# Substitutions in a minibinder against a phage tail protein

The starting design was an 84-residue minibinder that sat against a phage tail protein mainly through its third helix and an N-terminal loop. All structures and outcomes here are model predictions, and none has been checked by experiment.

Target sequence: MAKSIRNRTLVADYLKVGEEFIFMGTGFTEINESPNAKTSKKQYVNDKSPTSSIVSYETEFPYETDQIRDEKAIEFICDIGETHKVGAEAETEYVKVDLDKPGTTENTFRARKFNIAIQVDELTAKDGEMTAKGKFLTKGDLEVGTFNTQTKTFTKGFEPKVH

Starting design: SSYVRYNQGLPVGLFPRMTENANMPEEELRRLVEEAVREEVAELDLSPEEKRREFEELLRDARRMLPILRLDGAERAARAAAGQ

Here is the predicted structure of the unmutated complex.
Amino acid sequence: MAKSIRNRTLVADYLKVGEEFIFMGTGFTEINESPNAKTSKKQYVNDKSPTSSIVSYETEFPYETDQIRDEKAIEFICDIGETHKVGAEAETEYVKVDLDKPGTTENTFRARKFNIAIQVDELTAKDGEMTAKGKFLTKGDLEVGTFNTQTKTFTKGFEPKVH
Amino acid sequence: SSYVRYNQGLPVGLFPRMTENANMPEEELRRLVEEAVREEVAELDLSPEEKRREFEELLRDARRMLPILRLDGAERAARAAAGQ
């Protein structure tokens, strides 16, 4: 039997606003991941062809969302663009939770945490609908760990659930 | 392919009703989630066997969102009661 390809997965996204991770469950129509691997080529003196290696990642998360009232994550993003925040005022933590990878404790899952700068590229009105577009630009290394979706806490390290 | 882009997996219209109605009976919420997953899988260009597999896997993951949606709805209700 040939292996099947998974066509759909679910990821729960959380954005830190103040001291709390906010579930990004309403309004967002797109959050993509672009790892943007960077390579280096070397050609050793006795080789006929160069050797390539992966040396870093410049990961980005393009996003698009409706501008919905009383959504703390959306309001935080829009305020950055509306008030032209820069530096640390445009930075926060972002967690992606893999709902297909449960941990050993109930309501825990493998998660990746990123430090990000929020780029707001567009704040537009189109046919009476307000939208925002931009990118989360990662800073430094990601952390792989465990997220508890009920306490909204991230801890470093992950052990998968086994049967 | 853009499979990573299914970060909610459920129709957007379904989420607002679930979160706005935090006191919805759990059986009703589970039924709505199952219906949404069935509709999502039906749109895929897959064989019947492949659709059955996708349905089972996506439904399992979508049901793991139920406690997340309940908490979010309860937090929204608490903010509304406090006038925030």

On helix 3, the binder's M65, I68, L69 and D72 gathered around the target's F23, with M65 and I68 also reaching its L99. Further along, binder E75 and R76 formed salt bridges with target K152 and E71. In the loop, binder Y6 rested on target R8, and binder Q8 hydrogen-bonded to the backbone of target M24.

1. The first mutant changed E to R at position 57 in helix 3, where the glutamate grazed target R6. In complex with the target, this was predicted to be an affinity-reducing change. The arginine lay against target R8 and the binder shifted, perhaps because a positive charge suits this arginine-bearing stretch poorly.

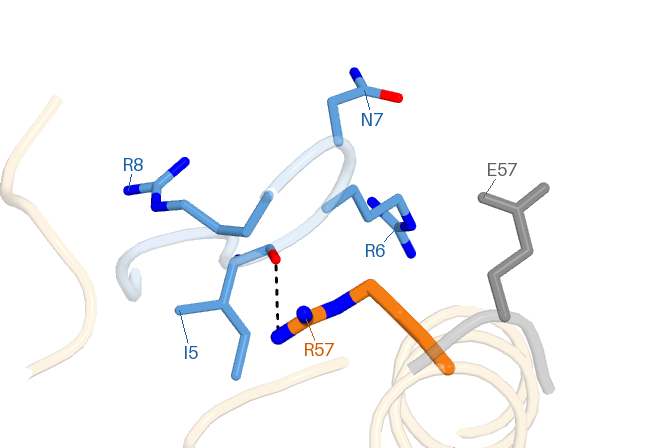
Close-up of E57R beside target I5, R6, N7 and R8, with the old side chain gray, the new one orange and target residues blue. Here and below, any dashes link polar atoms that lie close in one sampled model; the description keeps to bonds found in a majority of the models.

2. The substitution of E to D at position 40 shortened a helix 2 residue with no lasting target contact. The predicted strength of binding shrank. The aspartate brushed target R8, binder Y3 met that same arginine, and binder R76 hydrogen-bonded to target T26. These gains do not explain the loss, though aspartate's poorer fit in helices may have contributed.

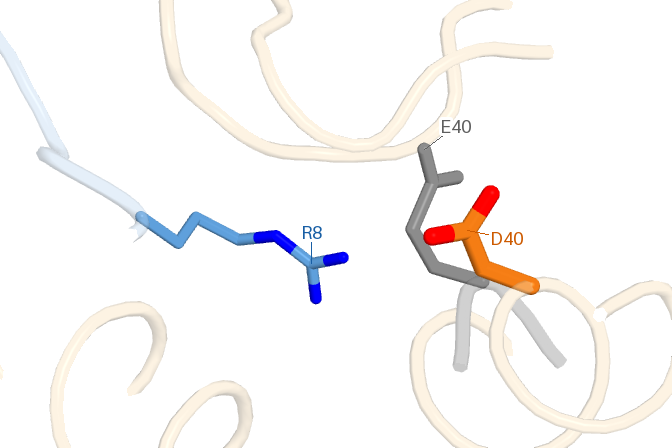
Close-up of E40D with target R8.

3. Changing S to N at position 2 altered a loop residue that made no regular contact with the target. In summary, this was a predicted improvement, and the mutant became the running best. The asparagine also stayed clear, but binder R5 gained a salt bridge to target E64, and binder Q8 gained hydrogen bonds to the backbone of target V11 and D13. Binder M65 left target F23. The benefit was probably indirect, through how the loop settled.

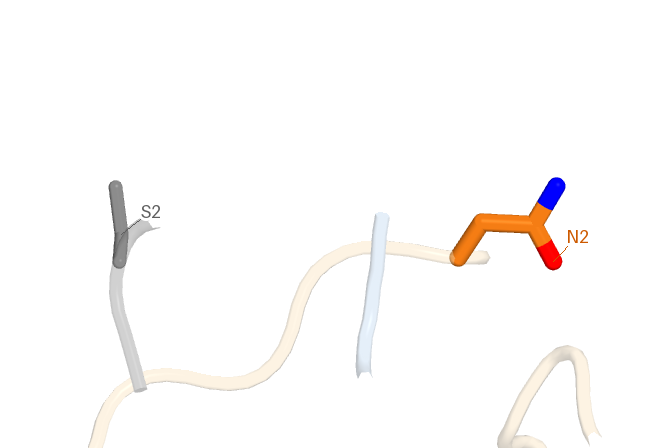
Close-up of S2N, with the old binder laid onto the new pose and no target residue near enough to draw.

4. The substitution of L to Y at position 71 replaced a helix 3 leucine that leaned on target Q150. The computed binding verdict was much worsened. The tyrosine hydrogen-bonded to target N107 and lay against T149 and Q150, but binder R5 lost target E64, and binder Q8 lost its packing on target V11 and A12. Accommodating the large ring may have pulled the distant loop out of place.

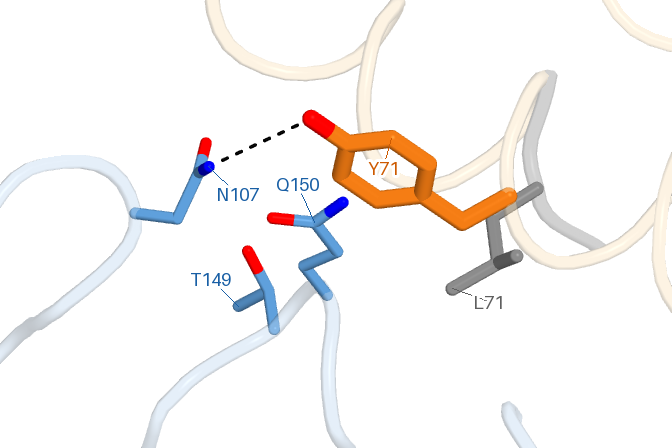
Close-up of L71Y with target N107, T149 and Q150.

5. The change of E to D at position 50 involved a helix 3 residue with no persistent target contact. This mutant was predicted to bind the target less well than the running best. The aspartate made no contact either, yet the binder moved, its R5 losing target E30 and E64 and its N7 losing a hydrogen bond to the backbone of target F28. Nothing at position 50 itself accounts for this.

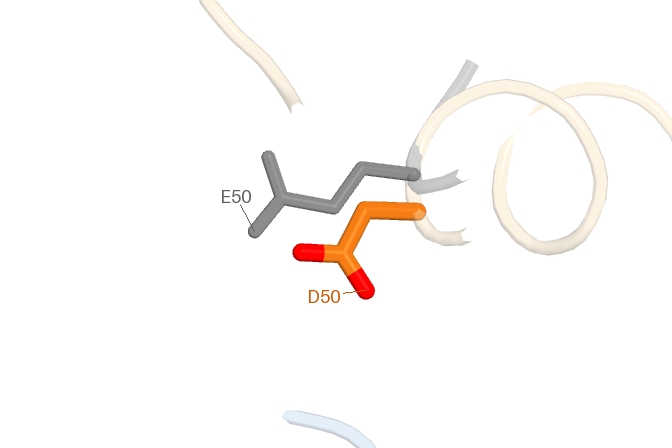
Close-up of E50D, with the old binder laid onto the new pose and no target residue near enough to draw.

6. The substitution of L to Q at position 71 again replaced the leucine resting on target Q150. It was modelled as an affinity-enhancing change and joined N2 in the running best. The glutamine hydrogen-bonded to the backbone of target Q150, while binder P67 gave up its own bond to that residue. A slim, flexible amide probably suits this polar loop, offering a hydrogen bond that leucine cannot make without the bulk of tyrosine.

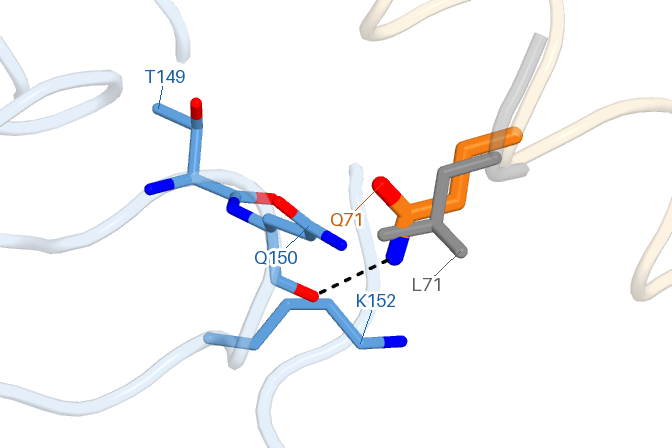
Close-up of L71Q with target T149, Q150 and K152.

7. Changing Q to N at position 8 shortened a well-connected loop residue. The glutamine paired backbones with target V11, lay against V11, A12, D13 and F23, and hydrogen-bonded to the backbone of D13 and M24. Predicted binding strength fell sharply. The asparagine kept only the V11 contacts, and at target F23 binder M65 returned while binder F15 withdrew. One carbon shorter, the amide apparently could not reach its partners.

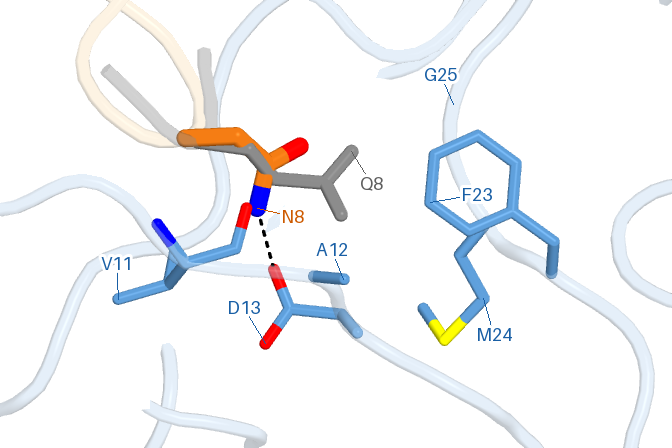
Close-up of Q8N with target V11, A12, D13, F23, M24 and G25.

8. The substitution of N to F at position 7 replaced a loop residue in light contact with target M24, F28, E30 and I31. The prediction amounted to a major setback. The ring settled on target F28 and I31, but the binder shifted and its R5 lost target T29, E30 and E64. New packing by binder R64 and M65 did not compensate, suggesting that the ring fitted only at the expense of the loop's polar contacts.

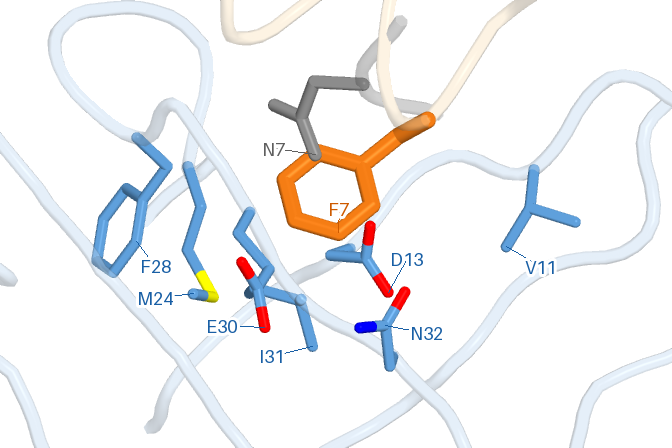
Close-up of N7F with target V11, D13, M24, F28, E30, I31 and N32.

9. Changing G to E at position 9 added a side chain to a loop residue whose backbone hydrogen-bonded to target R8. By the model's verdict, binding worsened greatly. The glutamate kept that bond, added one to target T9, and touched target T9 and L10. However, the binder moved, breaking its R5 salt bridges and the backbone pairing of its Q8 with target V11. The loop probably needs glycine's small size or backbone freedom here.

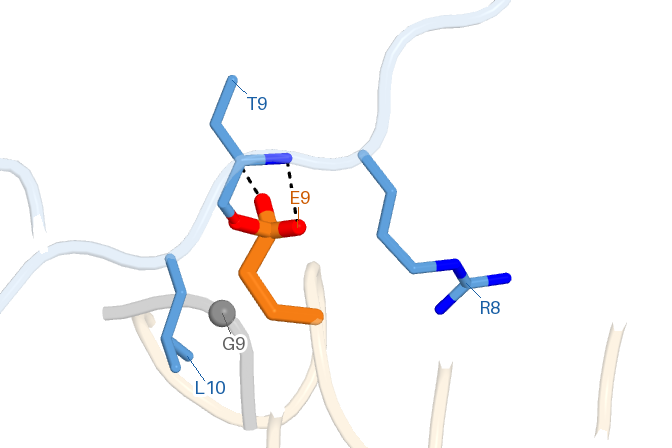
Close-up of G9E with target R8, T9 and L10.

10. The substitution of L to N at position 10 replaced a loop leucine that nestled against the target's own L10. The mutant was predicted to be a far worse binder than the running best. The asparagine found no lasting partner, the pose changed, and binder R5 lost target T29, E30 and E64, although binder M65 regained target F23. A short polar side chain likely could not replace the hydrophobic contact steadying the loop.

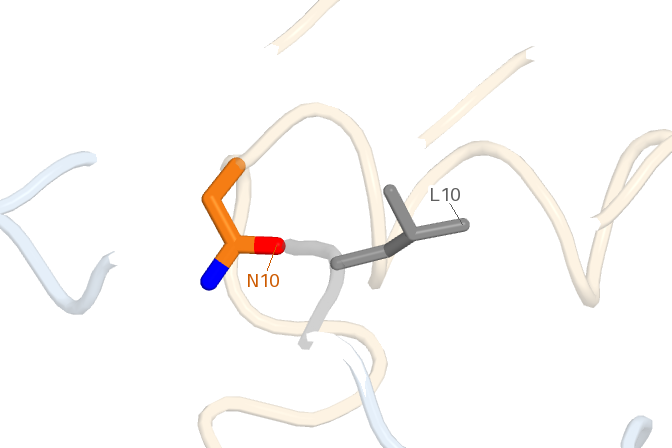
Close-up of L10N, with the old binder laid onto the new pose and no target residue near enough to draw.

11. The change of R to H at position 53 concerned a helix 3 residue that only skimmed target A2 and I5. It was computed to be roughly affinity-neutral and was not carried forward. The histidine had no regular contact, binder N7 gained a hydrogen bond to the backbone of target G25, and binder R5 came off target T29. This peripheral position seemed to contribute little.

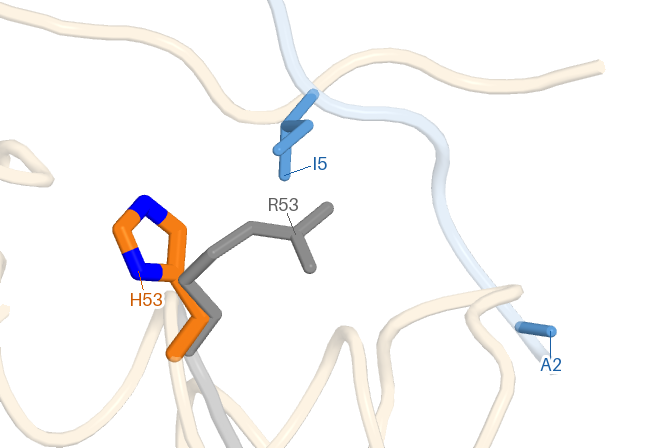
Close-up of R53H with target A2 and I5.

12. The substitution of Q to F at position 8 replaced the glutamine that bonded to the backbone of target V11, D13 and M24. The expected strength of binding dropped steeply. The phenylalanine touched target L10 and V11 but made none of those bonds. The binder shifted, bringing its L58 onto target R8 and its R64 onto target F109, while its R5 lost its partners. Together with the asparagine mutant, this suggests that both glutamine's length and its amide matter.

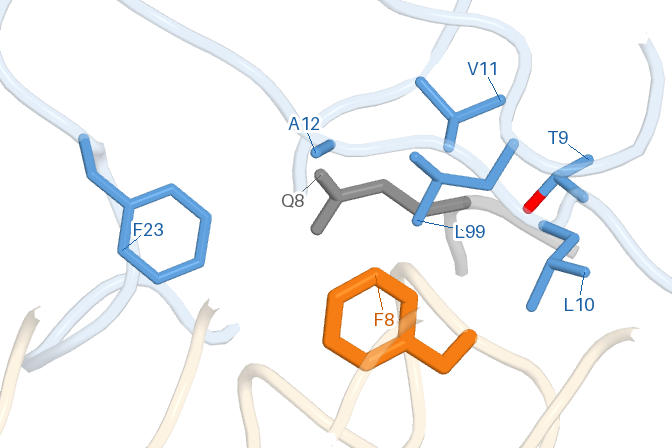
Close-up of Q8F, with the old binder laid onto the new pose, beside target T9, L10, V11, A12, F23 and L99.

13. Changing L to M at position 10 exchanged the leucine lying against target L10 for an unbranched side chain. In sum, this was a predicted setback, though a smaller one than with asparagine. The methionine kept the same contact, so the difference may lie in a snugger fit for branched, less flexible leucine.

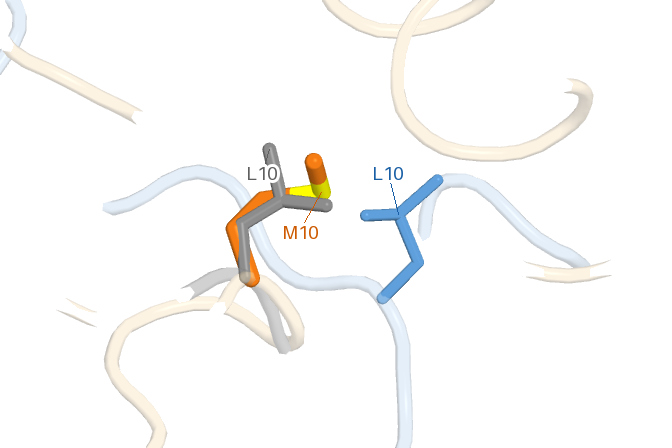
Close-up of binder L10M with target L10.

14. The substitution of R to Y at position 76 replaced the helix 3 arginine that formed a salt bridge with target E71. The modelled verdict was that binding worsened substantially. The tyrosine hydrogen-bonded to the backbone of target R69 and lay on D70 and E71, while binder R79 took over the salt bridge. The binder shifted, losing its R5 salt bridges and Q8 backbone pairing. A positive charge at position 76 itself probably helps hold the pose.

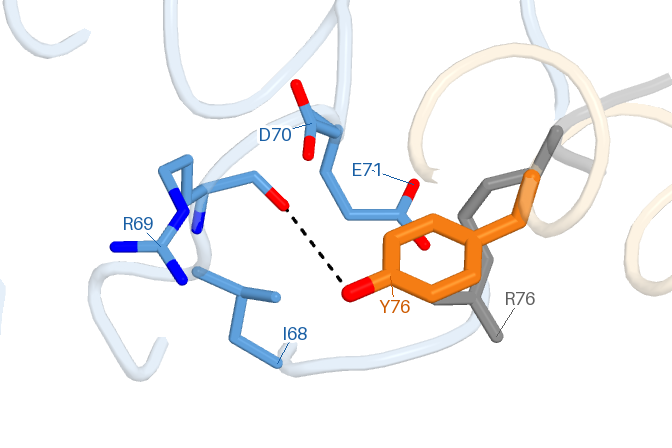
Close-up of R76Y with target I68, R69, D70 and E71.

15. Changing R to E at position 76 reversed the charge of the same partner of target E71. The mutant was expected to bind far less well than the running best. The glutamate sat near target E71, the binder moved, and the same R5 and Q8 bonds broke. Repulsion likely compounded the loss of the salt bridge.

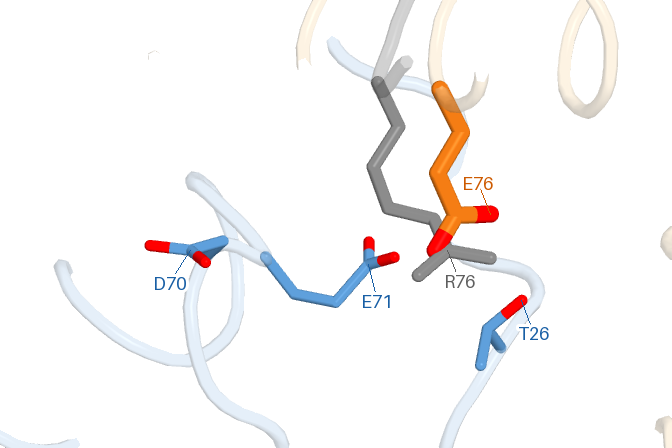
Close-up of R76E with target T26, D70 and E71.

16. The substitution of E to D at position 50 was repeated with binder Q71 now present, the glutamate still having no lasting target contact. This time the change was predicted to be about affinity-neutral, and it was not kept. The aspartate also stayed free of the target. The earlier loss may therefore have reflected the sequence background or variation between predictions.

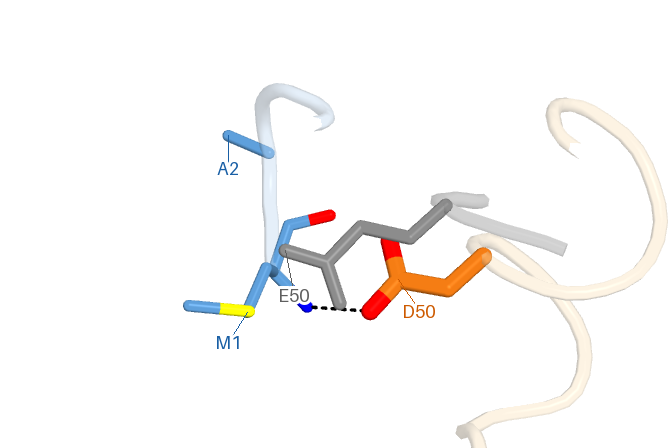
Close-up of E50D with target M1 and A2.

17. The change of M to L at position 65 replaced a helix 3 methionine that spanned target L10 and L99. Computed binding strength shrank greatly. The leucine reached only target L99, the binder shifted, and its R5 lost target T29, E30 and E64. Methionine's longer, flexible chain was probably needed to touch both leucines.

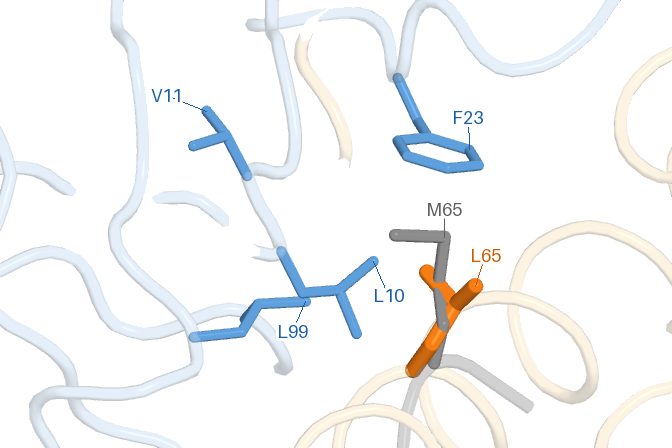
Close-up of M65L with target L10, V11, F23 and L99.

18. The substitution of Y to Q at position 6 replaced the loop tyrosine lying against target R8. Overall, the model predicted a setback. The glutamine made no regular contact, and neighbouring binder R5 lost target T29, E30 and E64. Aromatic rings pair well with arginine, and this pairing may have helped position the loop.

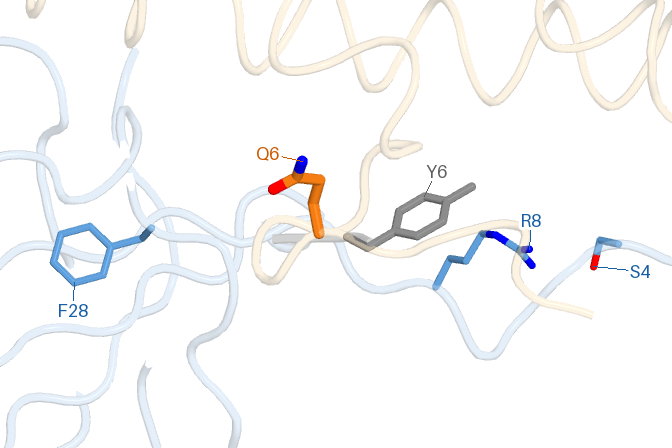
Close-up of Y6Q with target S4, R8 and F28.

The best design overall was mutant 6, which carried S to N at position 2 and L to Q at position 71. Its interface was modelled with confidence, and it was predicted to bind far better than the starting design.

Final design: SNYVRYNQGLPVGLFPRMTENANMPEEELRRLVEEAVREEVAELDLSPEEKRREFEELLRDARRMLPILRQDGAERAARAAAGQ

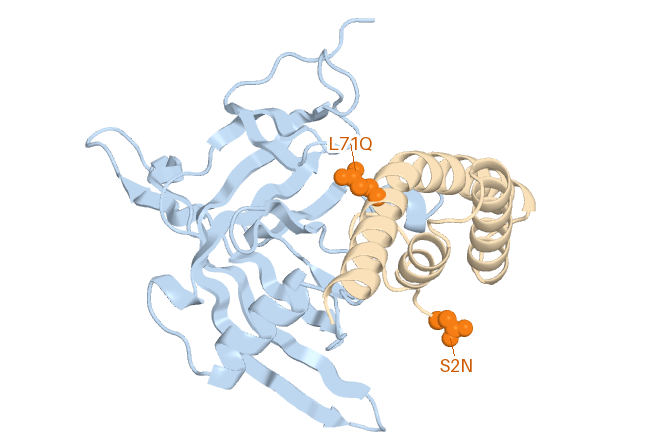
The whole final complex, with the target pale blue, the binder pale orange and the side chains that differ from the start as orange spheres.

Against this target, the predictions favor a binder with a closely fitted N-terminal loop. That means glutamine at position 8 to reach the target's backbone at D13 and M24, glycine at 9, leucine at 10 against target L10, and tyrosine at 6 against target R8. Asparagine was preferred at positions 2 and 7, despite little or no direct contact. Binder R5 was never substituted, but its salt bridges to target E30 and E64 were lost in many of the mutants predicted to be weaker.

On helix 3, the predictions favor methionine at position 65 across target L10 and L99, glutamine at 71 for the backbone of target Q150, and arginine at 76 opposite target E71. Binder I68 and L69 covered target F23, and binder E54, D61, R64 and E75 supplied further salt bridges, though none of these was varied.

The predictions argue against aromatic rings at binder positions 7, 8, 71 and 76, shorter side chains at 8, 10 and 65, and like charges facing target R8 or E71. New local contacts did not pay off when they cost the loop its polar bonds.